Substitutions in a minibinder against a Grimontia GST N-terminal domain-containing protein

The surface this binder covers is a helix of mixed hydrophobic and basic side chains, plus neighbouring loops, on a GST N-terminal domain-containing protein from Grimontia sp. AD028. The 72-residue binder lays two helices across it. All structures and binding changes here are computational predictions, not observations.

Target: MNKIFKNAGLMPSKTIHTKKGRSMPELNAHNLYHKNYCPFCLKVRAALKMMNLDVALVDVGADREAYQELVTEGGRGMVPCLRIEHDDGTVEWMYESDDIIEYFEENFAK

Starting binder: DKEKRRERIRRLFRAMLEEFAEILKEDGVEDKEELKEAAKELLEWYKEMVDKGVEFDEEDKELVEEVYRVYQ

Predicted structure:
Amino acid sequence: MNKIFKNAGLMPSKTIHTKKGRSMPELNAHNLYHKNYCPFCLKVRAALKMMNLDVALVDVGADREAYQELVTEGGRGMVPCLRIEHDDGTVEWMYESDDIIEYFEENFAK
Amino acid sequence: DKEKRRERIRRLFRAMLEEFAEILKEDGVEDKEELKEAAKELLEWYKEMVDKGVEFDEEDKELVEEVYRVYQ
């Protein structure tokens, strides 16, 4: 019997597999919830422009349904907020302008 | 190095000023109080960066003057 348990010495590989991080979502899976006049939103938009990253914008000042989505799904009606749709269908809401800028710098800017 | 970081900060702030100036070209009369609050924040950031040694050129300063006019 090979036998069952020598081959099962691959148990450590299962552990390794569960530690695999998510693949990085494509840029088009990102939406920046913002207001036109918000200074922190200006900061994020300017930073993205300098990185040559074209990220879709959602104006919560003009789109009431988007604002309600931000409140109910994100948990706060605060902008800027980055909505990230992961490949497994889960949605991440990232608040704080500096965190959003760092996220794009680390994962998309080269 | 510190010089490279300061230049990056200046370029970011310049891009923010340009975006703000584009907003001013629209008919933003209805949002005047929000616009004034945004201008105030930008001026405070400008002062903070100058205090930290960021050097702005004349084009940057012309844009900052435009922000100042909104705040007043």
């Amino acid at each position: 019997m090979n036998k069952i348990f020598k081959n099962a010495g691959l148990m450590p590989s299962k552990t390794i597999h569960t530690k695999k991080g998510r693949s990085m979502p494509e840029l088009n899976a990102h939406n920046l919830y913002h207001k036109n006049y918000c200074p922190f939103c200006l900061k994020v938009r300017a930073a993205l422009k300098m990185m040559n990253l074209d990220v879709a914008l959602v104006d919560v000042g003009a789109d009431r349904e988007a604002y309600q989505e931000l409140v109910t799904e994100g948990g706060r009606g605060m902008v800027p907020c980055l909505r990230i749709e992961h490949d497994d269908g889960t949605v991440e809401w990232m608040y704080e302008s500096d965190d959003i800028i760092e996220y794009f710098e680390e994962n998309f800017a080269k | 190095d510190k010089e490279k970081r300061r230049e990056r900060i200046r370029r970011l702030f310049r891009a923010m000023l340009e975006e703000f100036a584009e907003i001013l070209k629209e008919d933003g009369v209805e949002d005047k109080e929000e616009l004034k609050e945004a201008a105030k924040e930008l001026l405070e950031w400008y002062k903070e960066m100058v205090d930290k040694g960021v050097e702005f050129d004349e084009e940057d300063k012309e844009l900052v003057e435009e922000v100042y006019r909104v705040y007043q």

Each mutant is made from, and compared with, the template, meaning the best design so far. Substituted residues are always the binder's, and the partners they touch are the target's.

The first mutant changes Leu24 to Val in helix 1 and Lys52 to Ala in helix 2, neither in steady contact with the target. Predicted affinity goes up. Val24 makes no lasting contact, but Ala52 meets target Met1, and binder Met16 gains target Leu42. A methyl group may suit methionine better than a charged side chain does, though neither substitution is isolated. Both enter the template.

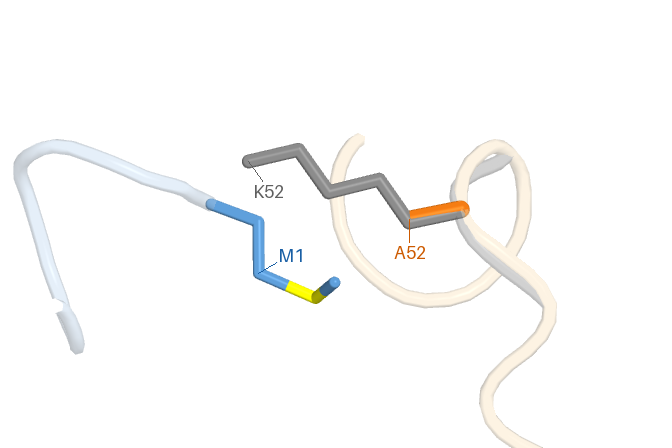
Lys52 to Ala beside target Met1, with the old binder laid onto the new pose (old side chain gray, new orange, target residues blue). In every panel, a dashed line is a polar contact in that particular model; the description keeps to bonds found in a majority of the models.

Next, in helix 1, come Arg5 to Leu and Ile23 to His. Arg5 has no steady partner, while Ile23 rests on target Asn36 and Tyr37. Modelled affinity falls below the template's. His23 keeps both contacts and adds hydrogen bonds to Tyr37 and Arg45, but binder Glu19 loses target Leu42. The new bonds may not repay the cost of burying a polar ring.

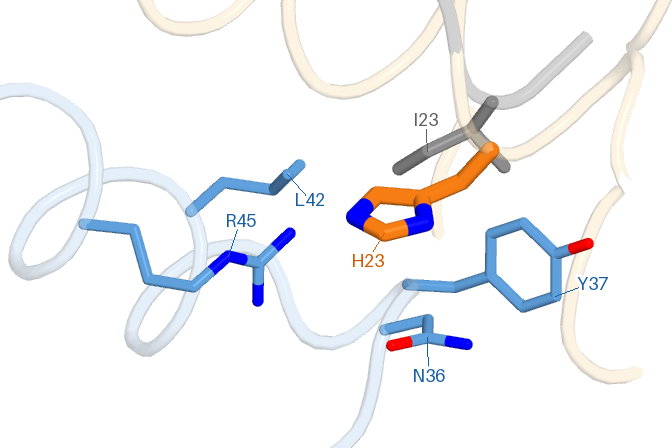
Ile23 to His with target Asn36, Tyr37, Leu42 and Arg45.

Arg8 to Trp and Leu12 to Tyr also alter helix 1. Arg8 touches target Leu10, hydrogen-bonds to the Ala8 backbone and pairs with Glu105; Leu12 sits among Phe5, Lys43, Ala46, Ala47 and Met50. The modelled complex appears about as stable as the template, which stays. Trp8 moves to Met50, while Tyr12 keeps most contacts, adds Ile4 and bonds to the Lys43 backbone. These gains may offset the lost salt bridge.

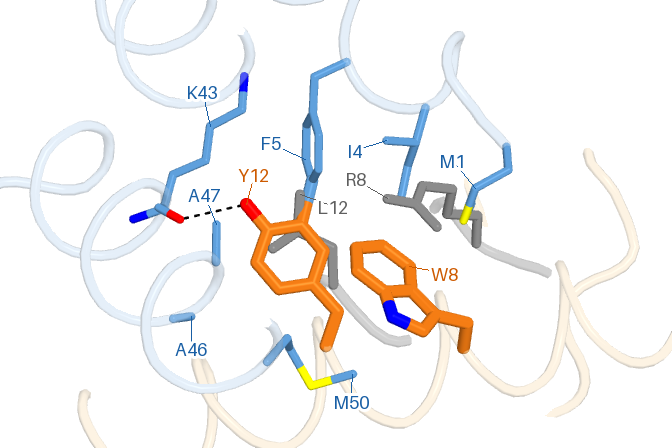
Leu12 to Tyr and Arg8 to Trp, with target Ile4, Phe5, Lys43 and Met50.

Met16 to Gln comes with Ile23 to Thr. Met16, in helix 1, lies against target Phe5, Leu42 and Lys43, and Ile23 against Asn36 and Tyr37. By prediction, the pair probably impairs binding. Gln16 hydrogen-bonds to the Pro39 backbone and Thr23 to Tyr37 and Arg45, but the binder shifts and loses contacts with Ile4 and Phe5. Polar bonds seem a poor trade for that packing.

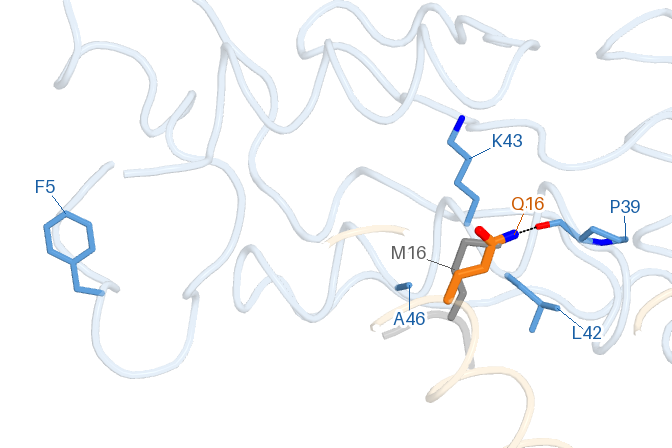
Met16 to Gln with target Phe5, Pro39, Leu42 and Lys43.

Leu12 to Val is paired with Trp45 to Ile. Leu12 bridges Phe5 and the target helix, while Trp45, in helix 2, covers Ile4, Pro39 and Phe40. The computed verdict is greatly reduced binding. No reliable bound arrangement emerges; plausibly, shrinking two central hydrophobic residues leaves too little to seat the binder.

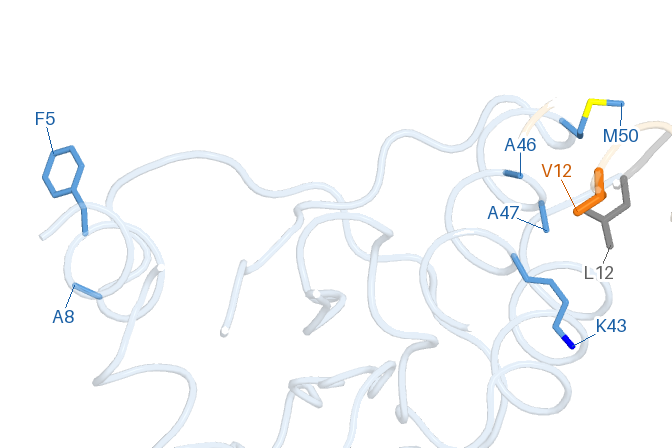
Leu12 to Val with target Phe5, Lys43, Ala46, Ala47 and Met50.

Arg8 to Gln changes the partner of target Ala8, Leu10 and Glu105, and Leu42 to Ile changes a helix 2 residue that grazes the target's own Leu42. In the model, this appears to compromise binding. Ile42 still grazes, but Gln8 holds nothing steadily. Unlike tryptophan, it offers no replacement for arginine's contacts, which may explain the difference.

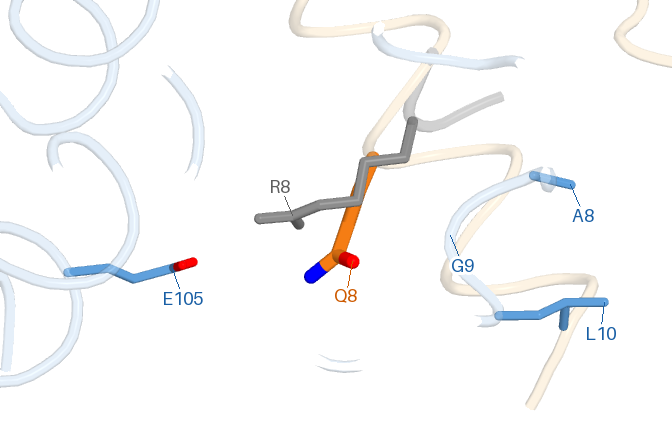
Arg8 to Gln with target Ala8, Leu10 and Glu105.

Ile23 to Thr returns with Glu34 to Gly, in helix 2. Both old residues touch target Tyr37. Predicted affinity stays about the same, and the template is kept. Thr23 hydrogen-bonds to Arg45 and binder Glu19 gains a salt bridge to target Lys49, while Gly34 only skims Tyr37 and some packing elsewhere disappears. The effects may cancel.

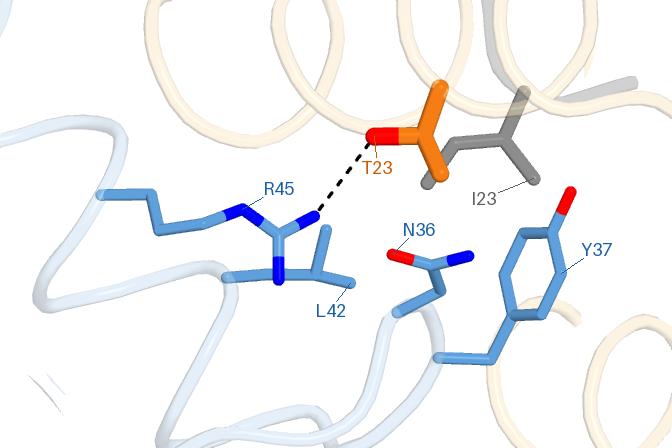
Ile23 to Thr with target Asn36, Tyr37 and Arg45.

Glu34 to Val, against target Tyr37, accompanies Val54 to Ala, in a loop that brushes Met1. Computed affinity is sharply diminished. Val34 still touches Tyr37 and Ala54 has no partner, while binder Ile23 loses Tyr37, and Ile9 and Leu12 lose Phe5. A branched hydrophobic residue at 34 may disturb how the helices sit.

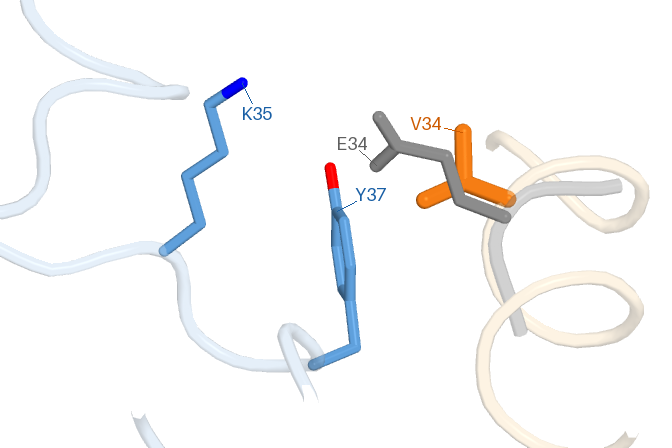
Glu34 to Val with target Lys35 and Tyr37.

Ala15 to Gly and Glu41 to Asp shorten a helix 1 residue on target Met50 and a helix 2 residue on Pro39. The predicted complex looks about as stable as the template, so neither is adopted. Gly15 just brushes Ala46 and Asp41 still reaches Pro39, suggesting that neither position needs its original length.

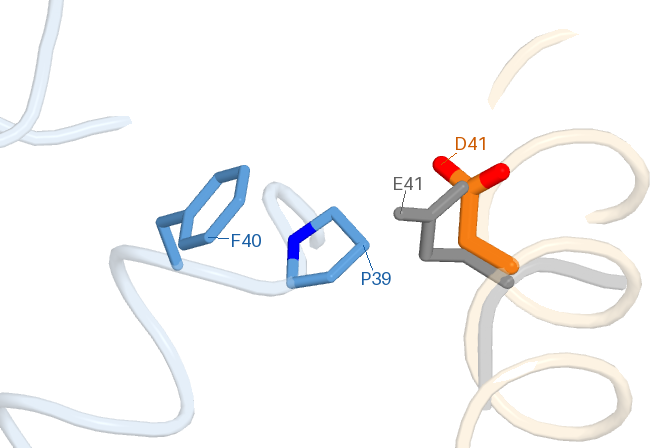
Glu41 to Asp with target Pro39 and Phe40.

Arg5 to Phe and Val54 to Phe replace a residue without a steady partner and one that grazes target Met1. The pair is expected to impair binding. Phe5 of the binder finds target Met11, Phe54 finds nothing, and binder Glu19 pairs with Lys49. These contacts do not explain the decline.

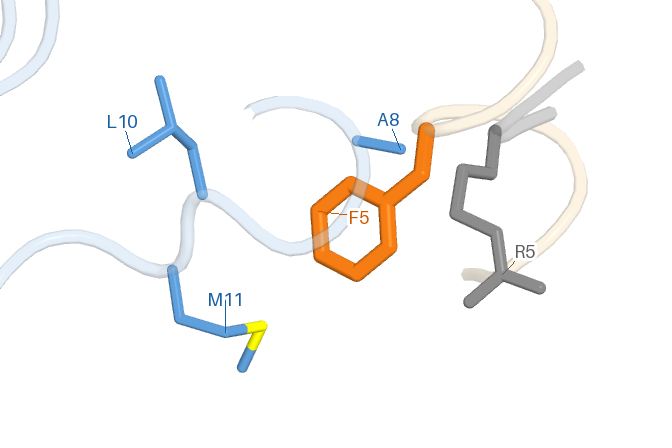
Arg5 to Phe with target Ala8, Leu10 and Met11.

Arg11 to Lys, in helix 1, joins Glu41 to Gln. Arg11 skims target Met50, and Glu41 leans on Pro39. The predicted verdict is essentially unchanged binding, and the template stands. Both contacts persist, although some packing on target Ile4 and Phe5 goes. The charge at 41 seems dispensable, as fits a proline partner.

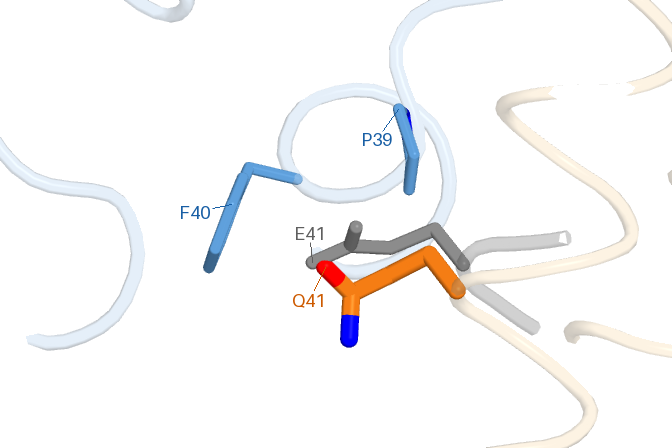
Glu41 to Gln with target Pro39 and Phe40.

Arg5 to Met comes with Glu34 to Trp; of the old pair, only Glu34 has a steady partner, target Tyr37. This appears to compromise modelled binding severely. Met5 grazes Gly9, Trp34 stays on Tyr37, and binder Trp45 loses Ile4. Such modest contact changes hardly account for the drop.

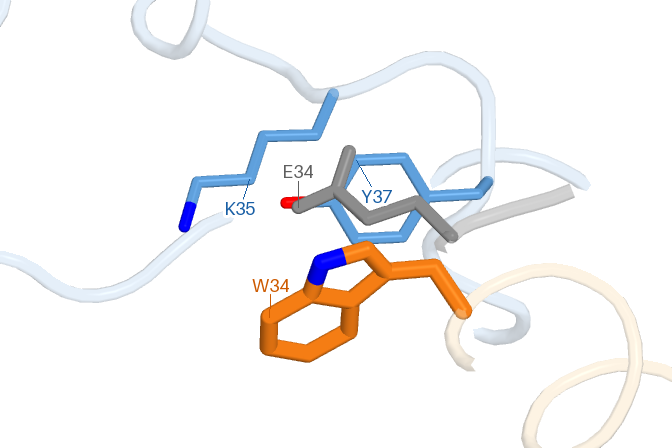
Glu34 to Trp with target Lys35 and Tyr37.

Phe20 to Met, in helix 1, and Glu34 to Leu alter contacts with target Leu42 and Tyr37 respectively. Predicted affinity goes down steeply. Leu34 keeps Tyr37, but Met20 scarcely reaches its partner, and the binder shifts, shedding other contacts with target Phe5 and Leu42. Either substitution could be unseating helix 1.

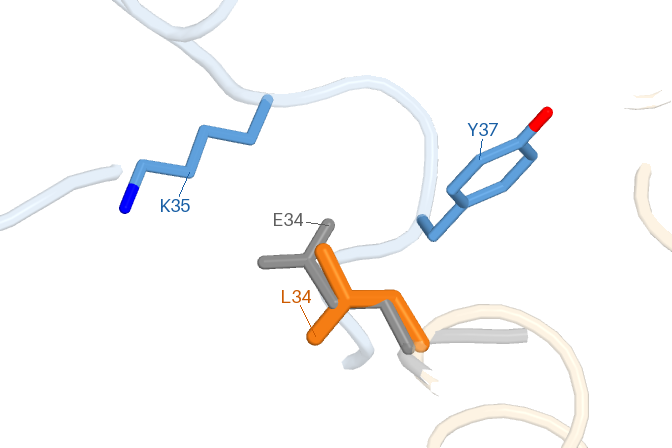
Glu34 to Leu with target Lys35 and Tyr37.

Glu26 to His, in helix 1, is combined with Trp45 to Lys. Glu26 brushes target Asn36, and Trp45 spans Ile4, Pro39 and Phe40. Modelled affinity ends up far below the template's. Neither new residue holds a contact, and the binder moves. A flexible, charged lysine is probably a poor replacement for a broad ring on this nonpolar patch.

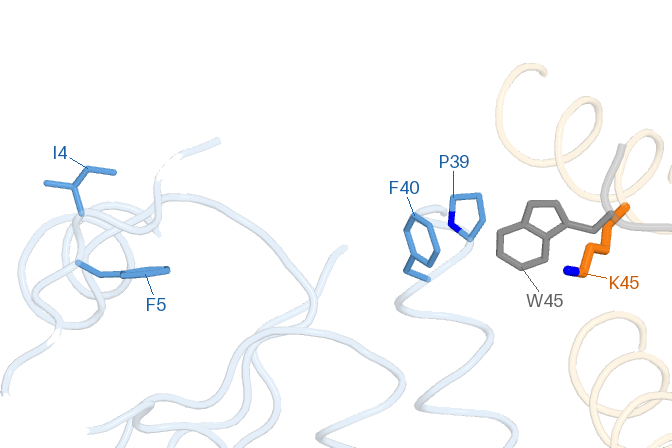
Trp45 to Lys with target Ile4, Phe5, Pro39 and Phe40.

Arg11 to Phe, at the edge of target Met50, is tried with Glu34 to Leu, on Tyr37. The computed complex appears much less stable than the template. Phe11 settles on Met50 and Leu34 retains Tyr37, but other contacts with Met50, Ile4 and Phe5 vanish. Steep losses have now accompanied valine, tryptophan and leucine at 34, which implicates hydrophobic bulk there without isolating it.

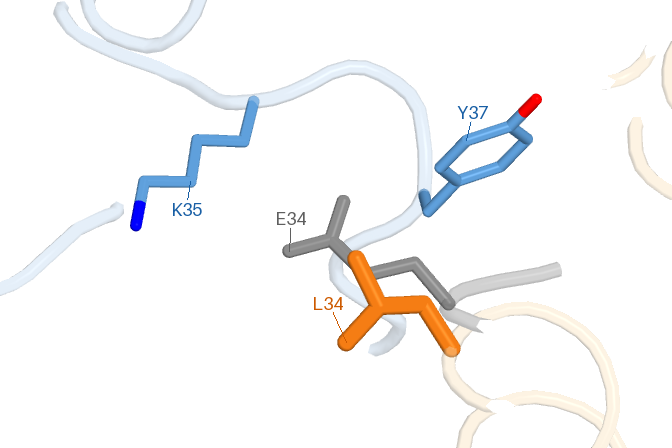
Glu34 to Leu beside target Lys35 and Tyr37.

Glu30 to Phe changes a loop residue that skims target Tyr37, and Trp45 to Phe changes the ring over Ile4, Pro39 and Phe40. The pair probably weakens binding, by the model's account. Phe30 engages Asn36 and Tyr37, and Phe45 keeps tryptophan's partners. The smaller ring may cover them less fully, though the loop substitution could also be responsible.

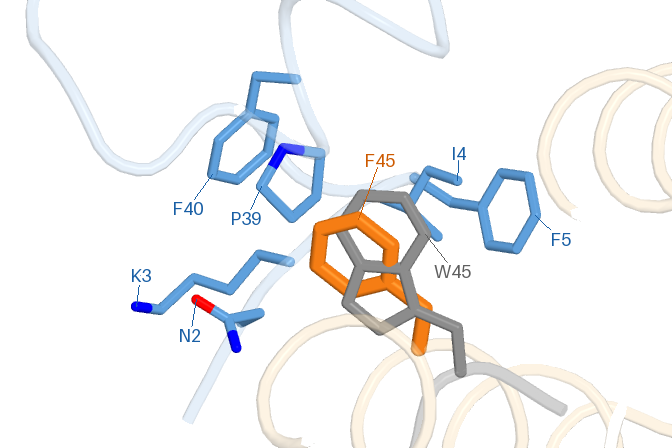
Trp45 to Phe with target Ile4, Phe5, Pro39 and Phe40.

Met16 to Asp is paired with Met49 to Glu, in helix 2. Met16 touches target Phe5, Leu42 and Lys43, and Met49 touches Met1 and Phe5. The computed verdict is much weaker binding. No dependable bound structure results, likely because burying carboxylates against nonpolar side chains is costly.

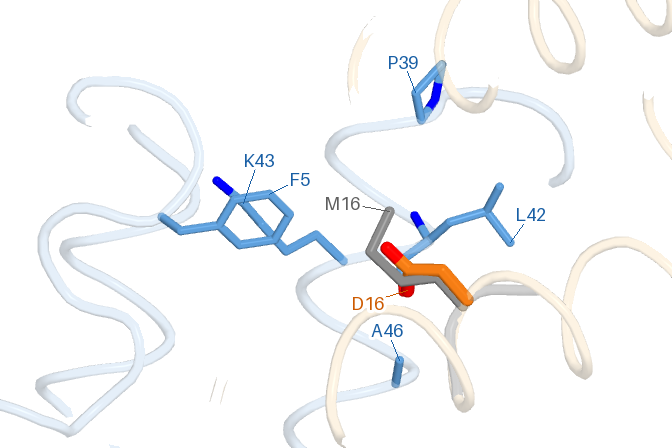
Met16 to Asp, laid onto the template's pose, with target Phe5, Leu42 and Lys43.

Ile23 to Thr now accompanies Met49 to Phe. Ile23 rests on target Asn36 and Tyr37, and Met49 on Met1 and Phe5. In the model, this appears to boost binding. Phe49 keeps both partners and adds Ile4. Thr23 keeps its own and bonds to Arg45, while binder Glu19 pairs with target Lys49 and binder Phe20 reaches Tyr37. Earlier Thr23 mutants brought no gain, so the new ring may be decisive, although their other substitutions could have masked a benefit. Both enter the template.

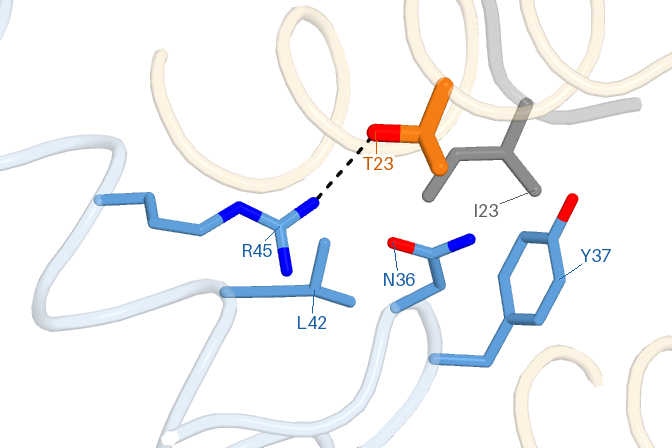
Ile23 to Thr with target Asn36, Tyr37, Leu42 and Arg45.

Ile9 to Thr, in helix 1, comes with Glu34 to Gly. Ile9 contacts target Met1, Phe5 and Ala8, and Glu34 contacts Tyr37. Predicted affinity holds about level, so neither is kept. Thr9 loses its hold and Gly34 nearly does, but binder Asp27, Gly28 and Asp31 gain contacts around target Asn36 and Tyr37, perhaps compensating.

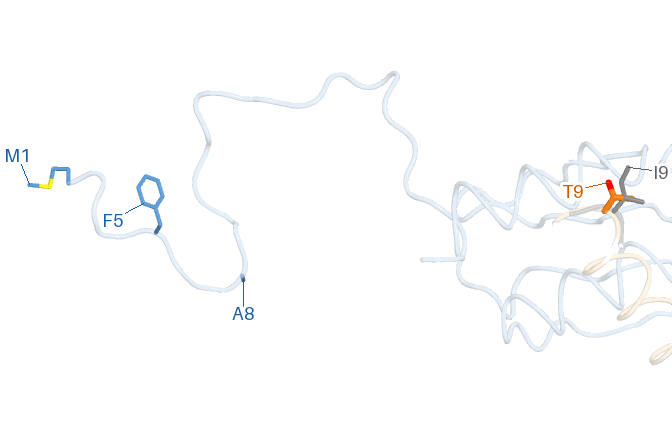
Ile9 to Thr with target Met1, Phe5 and Ala8.

The best design overall carries Ile23 to Thr, Leu24 to Val, Met49 to Phe and Lys52 to Ala. It is predicted to bind far better than the starting binder, with a confidently modelled interface.

Final binder: DKEKRRERIRRLFRAMLEEFAETVKEDGVEDKEELKEAAKELLEWYKEFVDAGVEFDEEDKELVEEVYRVYQ

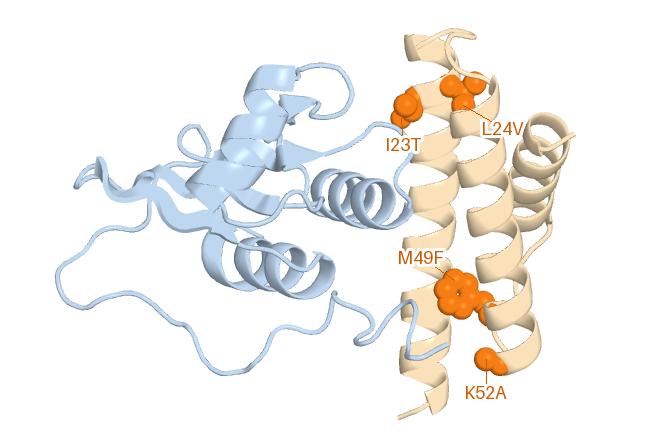
The final complex, with the target pale blue, the binder pale orange and the substituted side chains as orange spheres.

For this target, the predictions favor broad hydrophobic cover of its Met1, Ile4, Phe5, Pro39 and Phe40, supplied by tryptophan at binder position 45, phenylalanine at 49 and a small alanine at 52. Against the target helix they favor leucine or possibly tyrosine at 12, methionine at 16 and phenylalanine at 20. Polar groups fit beside this core, where binder Glu19 and Thr23 meet target Arg45, and Glu19 and Glu22 meet Lys49. Position 8 seems to need a side chain that reaches the target, such as arginine or tryptophan, while 15 and 41 tolerate modest changes.

The predictions disfavor shrinking Trp45, putting polar or charged residues at 16, 45 or 49, and adding hydrophobic bulk at 34, where glutamate or glycine serves. Extra hydrogen bonds do not guarantee a predicted gain. Since every mutant carries two substitutions, each of these single-position preferences remains an inference.